# A nanobody against a Phascolarctobacterium DUF739 family protein

The surface this nanobody covers on the Phascolarctobacterium DUF739 family protein is mostly helical, with a hydrophobic patch bordered by charged side chains and loops. All structures and outcomes here were computed, with binding judged from models of the complex rather than from experiment.

Target sequence, possibly a single domain: YTMTMWTKSQQKGGDIMTNTRLLEEIIDKSGLKRGKIASELELSYSALNKKINNQVSFKANEIQKLCEVLSITDLRLKDDIFFAENVD

Starting nanobody: EVQLVESGGGLVQPGGSLRLSCTTSTSFFFIYTMGWYRQAPGKQRELVASISTDDTANYADSMKGRFTISRDNARNTVFLEMNNLTTEDTAVYYCNARVAFRRRGSTQYWGQGTQVTVSS

Numbering is sequential along each chain, not by an antibody scheme. In the starting model, the binder's CDR1 residues Phe28, Phe30 and Ile31 covered the patch formed by target Leu22, Ile26, Ile72 and Leu77. CDR3 reached from target Asn19 across to Asp74, Arg76 and Asp80. Every mutation was made in the binder, and each mutant was compared with the best design up to that point, called the reference.

## F101Y and R103P

With F101Y and R103P in CDR3, predicted binding came out about equal to the reference. Tyr101 lay against target Arg21, Leu22 and Glu25 as phenylalanine had, but lacked its backbone hydrogen bond to Asn19. Arg103 had touched target Asp88, whereas proline only grazed Asn19. Neither mutation was kept.

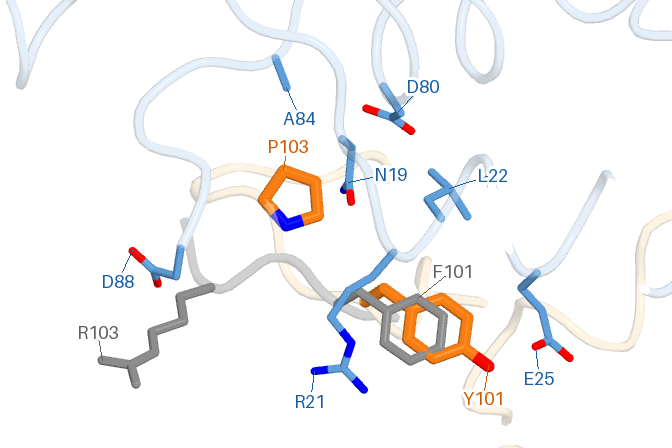
F101Y and R103P near target Asn19, Arg21, Leu22, Glu25 and Asp88, with old side chains gray, new ones orange and target residues blue. Dashes in these pictures mark polar contacts in a single prediction; some don't hold up in repeat predictions, and the text doesn't count them.

## F101M

By the model's reckoning, F101M was a weaker binder than the reference. Methionine touched target Asn19, Arg21 and Leu22, but the Glu25 contact and the backbone hydrogen bond were gone. A flexible chain probably covered this helix face less well than a flat ring.

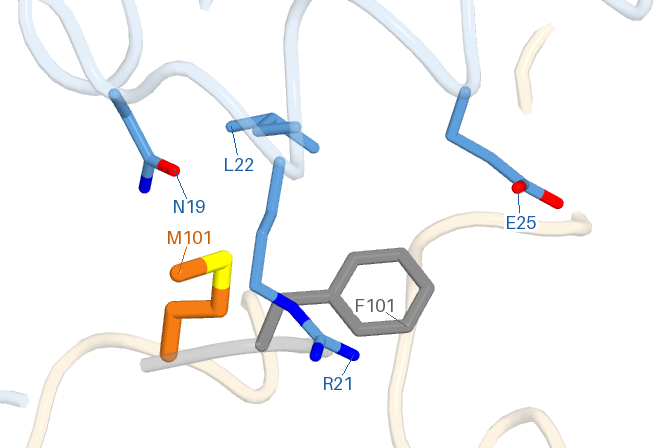
F101M beside target Asn19, Arg21, Leu22 and Glu25.

## T107D

Against the reference, T107D was predicted to be weaker. Thr107 in CDR3 had rested against target Arg76 and hydrogen-bonded to Asp80. Aspartate formed a salt bridge with Arg76 but lost that hydrogen bond. The new ion pair apparently did not make up for placing a negative charge near Asp80.

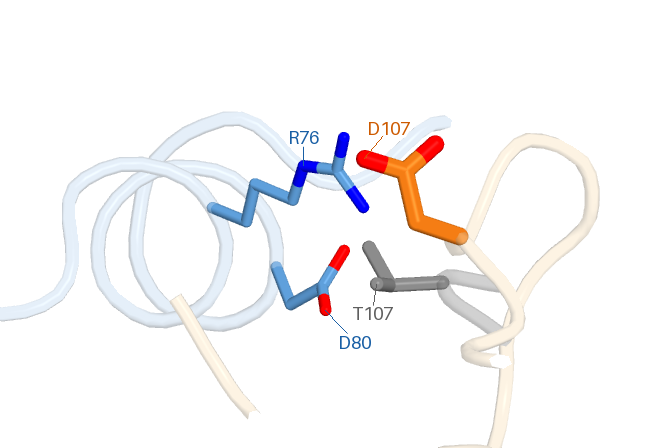
T107D with target Arg76 and Asp80.

## F30Y and F101Y

With F30Y and F101Y, modelled binding was stronger than for the reference. Tyr30 kept phenylalanine's contacts with target Glu25 and Lys29 but left Ile26, and a hydroxyl plausibly suited this charged rim. Tyr101 retained Arg21, Leu22 and the backbone bond to Asn19 while releasing Glu25. Binder Thr107 also gained a backbone hydrogen bond to target Asp80. Neither mutation was tested alone, so the credit belonged to the pair, which became the new reference.

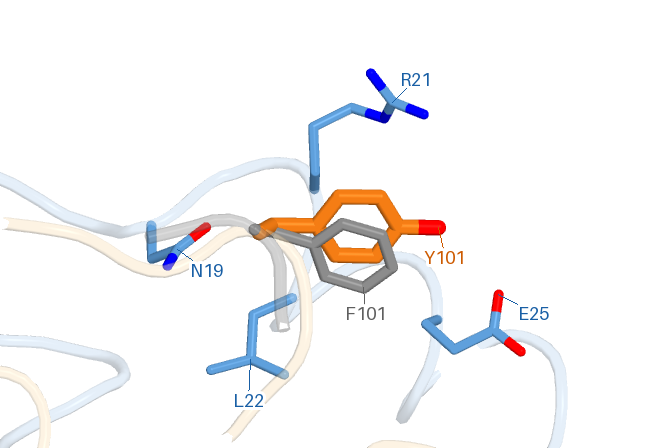
F101Y beside target Asn19, Arg21, Leu22 and Glu25.

## Y30H and I31L

The model rated the mutant carrying Y30H and I31L a far weaker binder than the reference. It could not be placed reliably on the target, so its contacts were unknown. Tyr30 had lain along target Glu25 and Lys29, and Ile31 against Leu22, Ile26 and Leu77. The smaller ring or the shifted branch point may have spoiled the fit of CDR1.

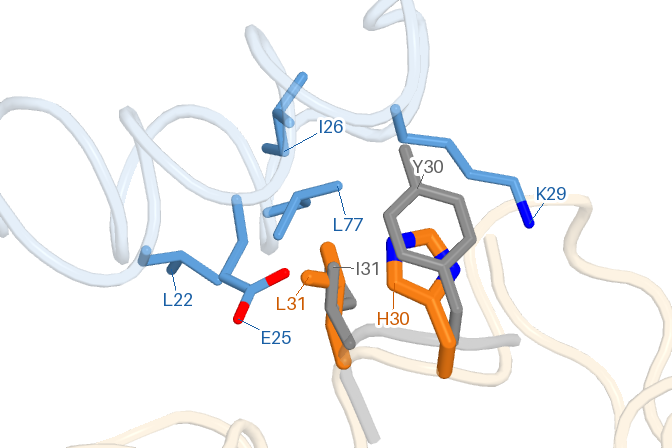
Y30H and I31L with target Leu22, Glu25, Ile26, Lys29 and Leu77.

## T107D on the Tyr30/Tyr101 background

T107D on this background was predicted to bind more weakly than the reference. Threonine's contact with target Arg76 and its backbone bond to Asp80 disappeared, and no salt bridge replaced them. The new carboxylate sat close to that of Asp80, supporting the inference of charge repulsion.

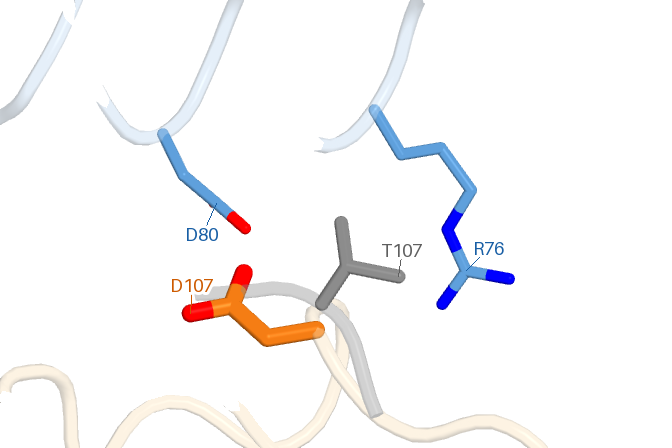
T107D in the Tyr30/Tyr101 design, with target Arg76 and Asp80.

## Y32A and R103L

With Y32A and R103L, computed binding fell far below the reference, and no dependable binding mode emerged. Tyr32 in CDR1 had only brushed target Leu77, and Arg103 had leaned on Ala84. Such modest contacts did not explain so large a loss, although either residue may have supported the shape of its loop.

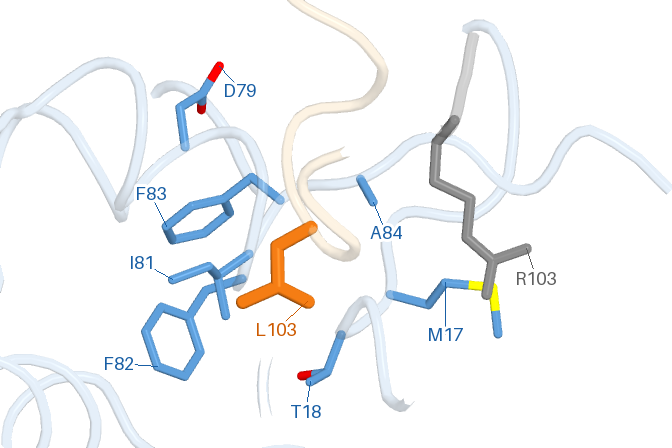
R103L, superimposed on the reference pose, near target Met17, Thr18, Phe83 and Ala84.

## R103G and S106T

In the model's estimate, R103G with S106T made a far weaker binder than the reference, with no trustworthy placement. Arg103 had contacted target Ala84, while Ser106 had scarcely reached Asp80. Glycine adds backbone freedom and threonine adds a branch, so CDR3 may have changed shape, but the contacts left the cause open.

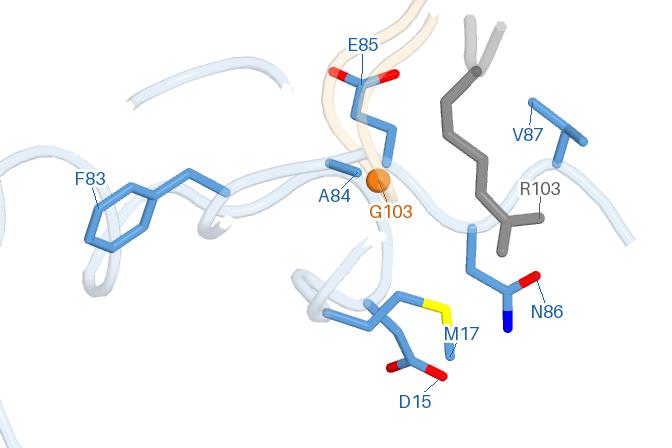
R103G, superimposed on the reference pose, near target Phe83, Ala84, Glu85 and Val87.

## T107M

Compared with the reference, T107M was predicted to be weaker. Methionine kept the contact with target Arg76 but lost the backbone hydrogen bond to Asp80. A long nonpolar side chain seemed a poor match for this charged site, even with no charge of its own.

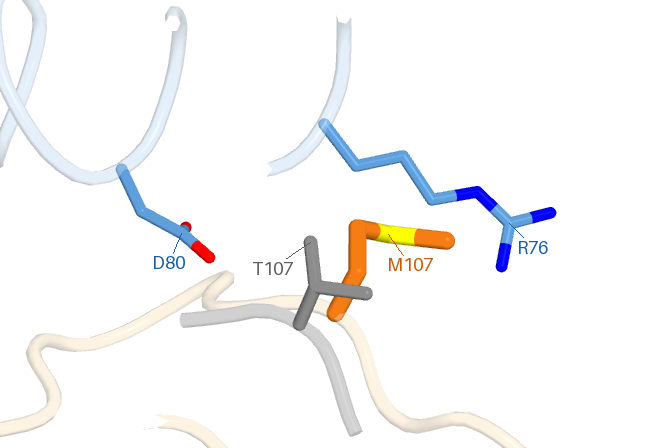
T107M with target Arg76 and Asp80.

## Y101M

With Y101M, expected binding was weaker than for the reference. Of tyrosine's contacts with target Asn19, Arg21 and Leu22, methionine retained only Arg21. Binder Thr107 also lost its backbone bond to target Asp80. Methionine had now fallen short of both aromatic residues, suggesting that a ring here helped to seat CDR3.

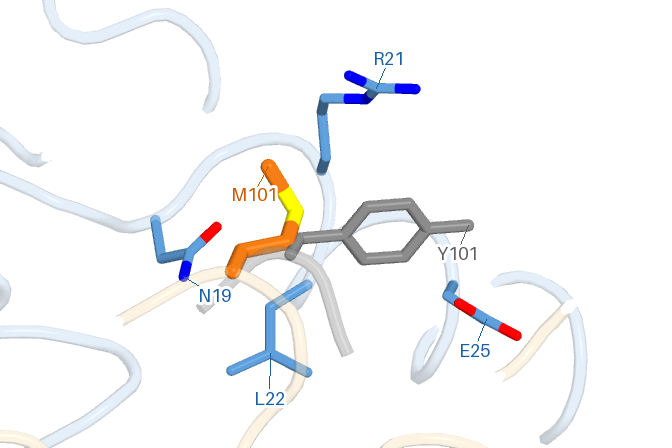
Y101M beside target Asn19, Arg21, Leu22 and Glu25.

## R104K

By the model's reckoning, R104K was about as good a binder as the reference. Arg104 in CDR3 had formed a salt bridge with target Glu85 and touched Val87, whereas lysine made only glancing contact with Glu85. These loop contacts apparently contributed little, at least while the positive charge remained. Arginine stayed.

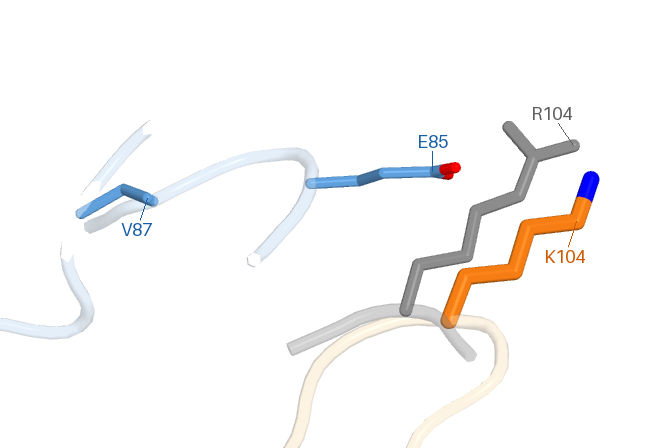
R104K with target Glu85 and Val87.

## F28Y and R103W

Against the reference, F28Y with R103W was predicted to be far weaker. Tyr28 hydrogen-bonded to the backbone of target Leu70 and Ser71 and kept its contacts with Ser71, Ile72 and Leu77, but left Ile26. Trp103 touched target Asn19 as well as Ala84, and binder Tyr30 lost target Glu25. The hydroxyl may have drawn the ring off the hydrophobic patch, or the bulky tryptophan may have disturbed CDR3.

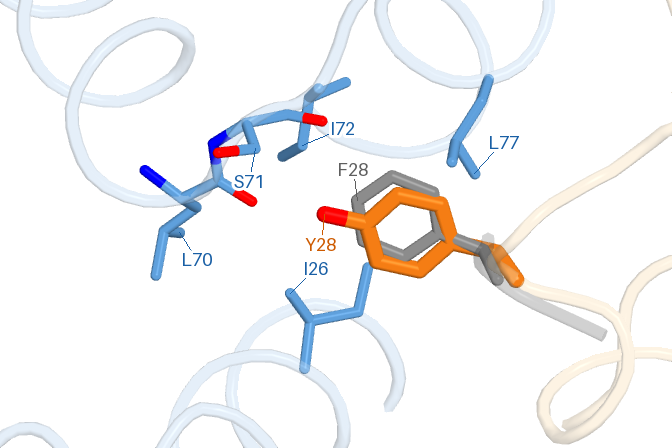
F28Y among target Ile26, Leu70, Ser71, Ile72 and Leu77.

## Q108D

With Q108D in CDR3, predicted binding came out stronger than for the reference. Glutamine had hardly met target Arg76, whereas Asp108 made a backbone hydrogen bond to it. Binder Ser106 gained a hydrogen bond to target Asp80, while Thr107 largely withdrew from Arg76 and Asp80. No salt bridge appeared, so the benefit may have come from a resettled loop or longer-range attraction to Arg76. This mutant became the reference.

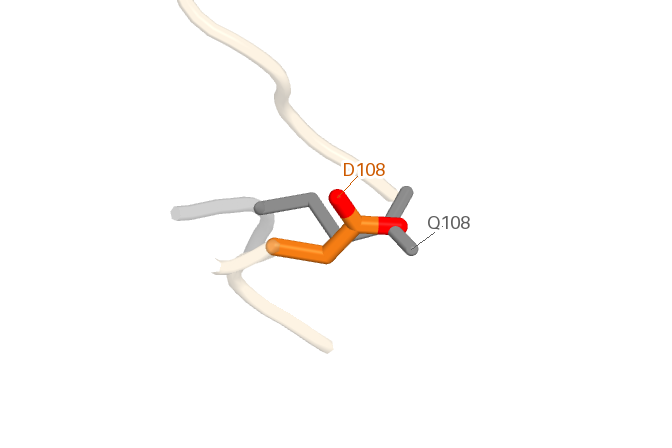
Q108D, with no target residue close enough to be drawn.

## Y30L and S106Y

The model judged the mutant with Y30L and S106Y a far weaker binder than the reference and could not settle on a complex. The mutations removed the ring beside target Glu25 and Lys29 and put a bulky side chain where serine had bonded to Asp80. Either could have been responsible.

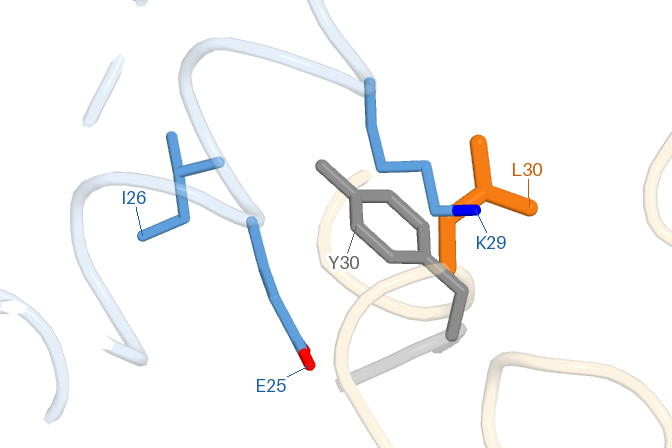
Y30L with target Glu25, Ile26 and Lys29.

## Y101F and T107N

Compared with the reference, Y101F with T107N was predicted to be stronger. Phe101 kept tyrosine's contacts with target Asn19, Arg21 and Leu22 and regained Glu25. Where threonine had only skimmed the target, Asn107 hydrogen-bonded to Asp79, Asp80 and the backbone of Arg76, and its own backbone also bonded to Asp80. Unlike aspartate, a neutral amide can donate hydrogen bonds to carboxylates, which probably suited this site.

Binder Val2 and Tyr109 also gained contacts with target Asp74, while Ser106 lost its bond to Asp80. The individual effects were not separated, and both mutations passed into the new reference.

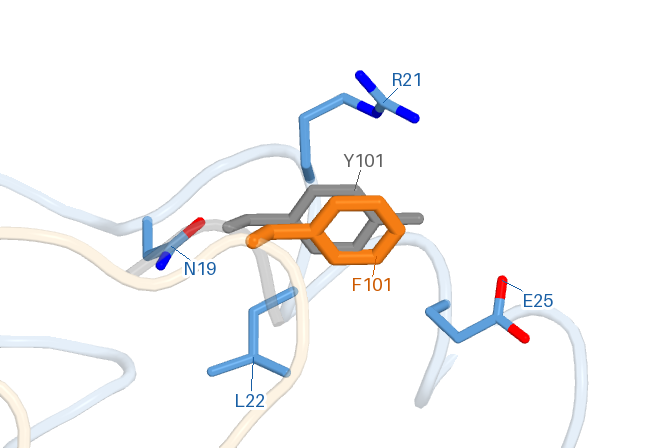
Y101F beside target Asn19, Arg21, Leu22 and Glu25.

## V99M and F101L

With V99M and F101L in CDR3, modelled binding was far weaker than for the reference. Met99 touched target Leu22 and Asp80 as valine had, and Leu101 kept phenylalanine's contacts except Glu25. Elsewhere, binder Val2 loosened from target Asp74, Ile31 left Ile26, and Asn107 lost its bond to the Arg76 backbone. The longer side chain at 99, the missing ring at 101, or both may have shifted the binder.

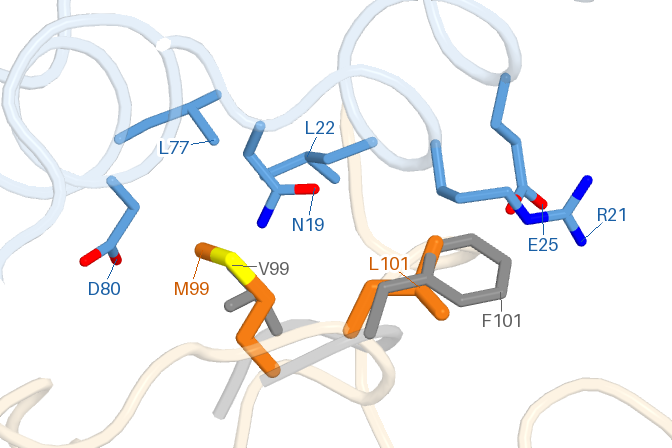
V99M and F101L with target Asn19, Arg21, Leu22, Glu25, Leu77 and Asp80.

## What the predictions favor on this target

The best design carried F30Y, T107N and Q108D, with position 101 back at phenylalanine. It was predicted to bind far better than the starting nanobody, through a confidently modelled interface.

Final nanobody: EVQLVESGGGLVQPGGSLRLSCTTSTSFFYIYTMGWYRQAPGKQRELVASISTDDTANYADSMKGRFTISRDNARNTVFLEMNNLTTEDTAVYYCNARVAFRRRGSNDYWGQGTQVTVSS

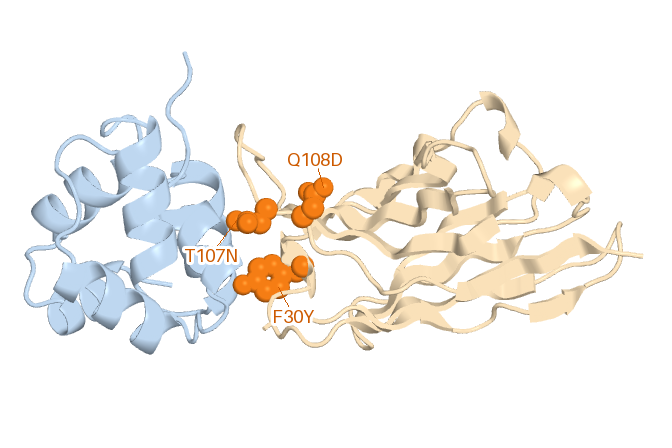
The final complex, with the target pale blue, the binder pale orange and the side chains changed by F30Y, T107N and Q108D as orange spheres.

The predictions favored nonpolar binder residues Phe28, Ile31 and Val99 over the target's hydrophobic patch, with Tyr30 along its Glu25 and Lys29 rim, although these positions were changed only in double mutants. At binder position 101 they favored an aromatic ring against target Arg21 and Leu22, with a backbone hydrogen bond to Asn19.

On the charged surface around target Arg76, Asp79 and Asp80, they favored a neutral hydrogen-bonding side chain at binder position 107, asparagine in the best design, followed by aspartate at 108. Binder Val2 and Tyr109 held target Asp74, and position 104 accepted arginine or lysine.

The clearest things to avoid were methionine at 101 and aspartate or methionine at 107. Replacing Tyr30 or Arg103 also called for caution, since large predicted losses accompanied those changes, always alongside a second mutation and with the exception of proline at 103.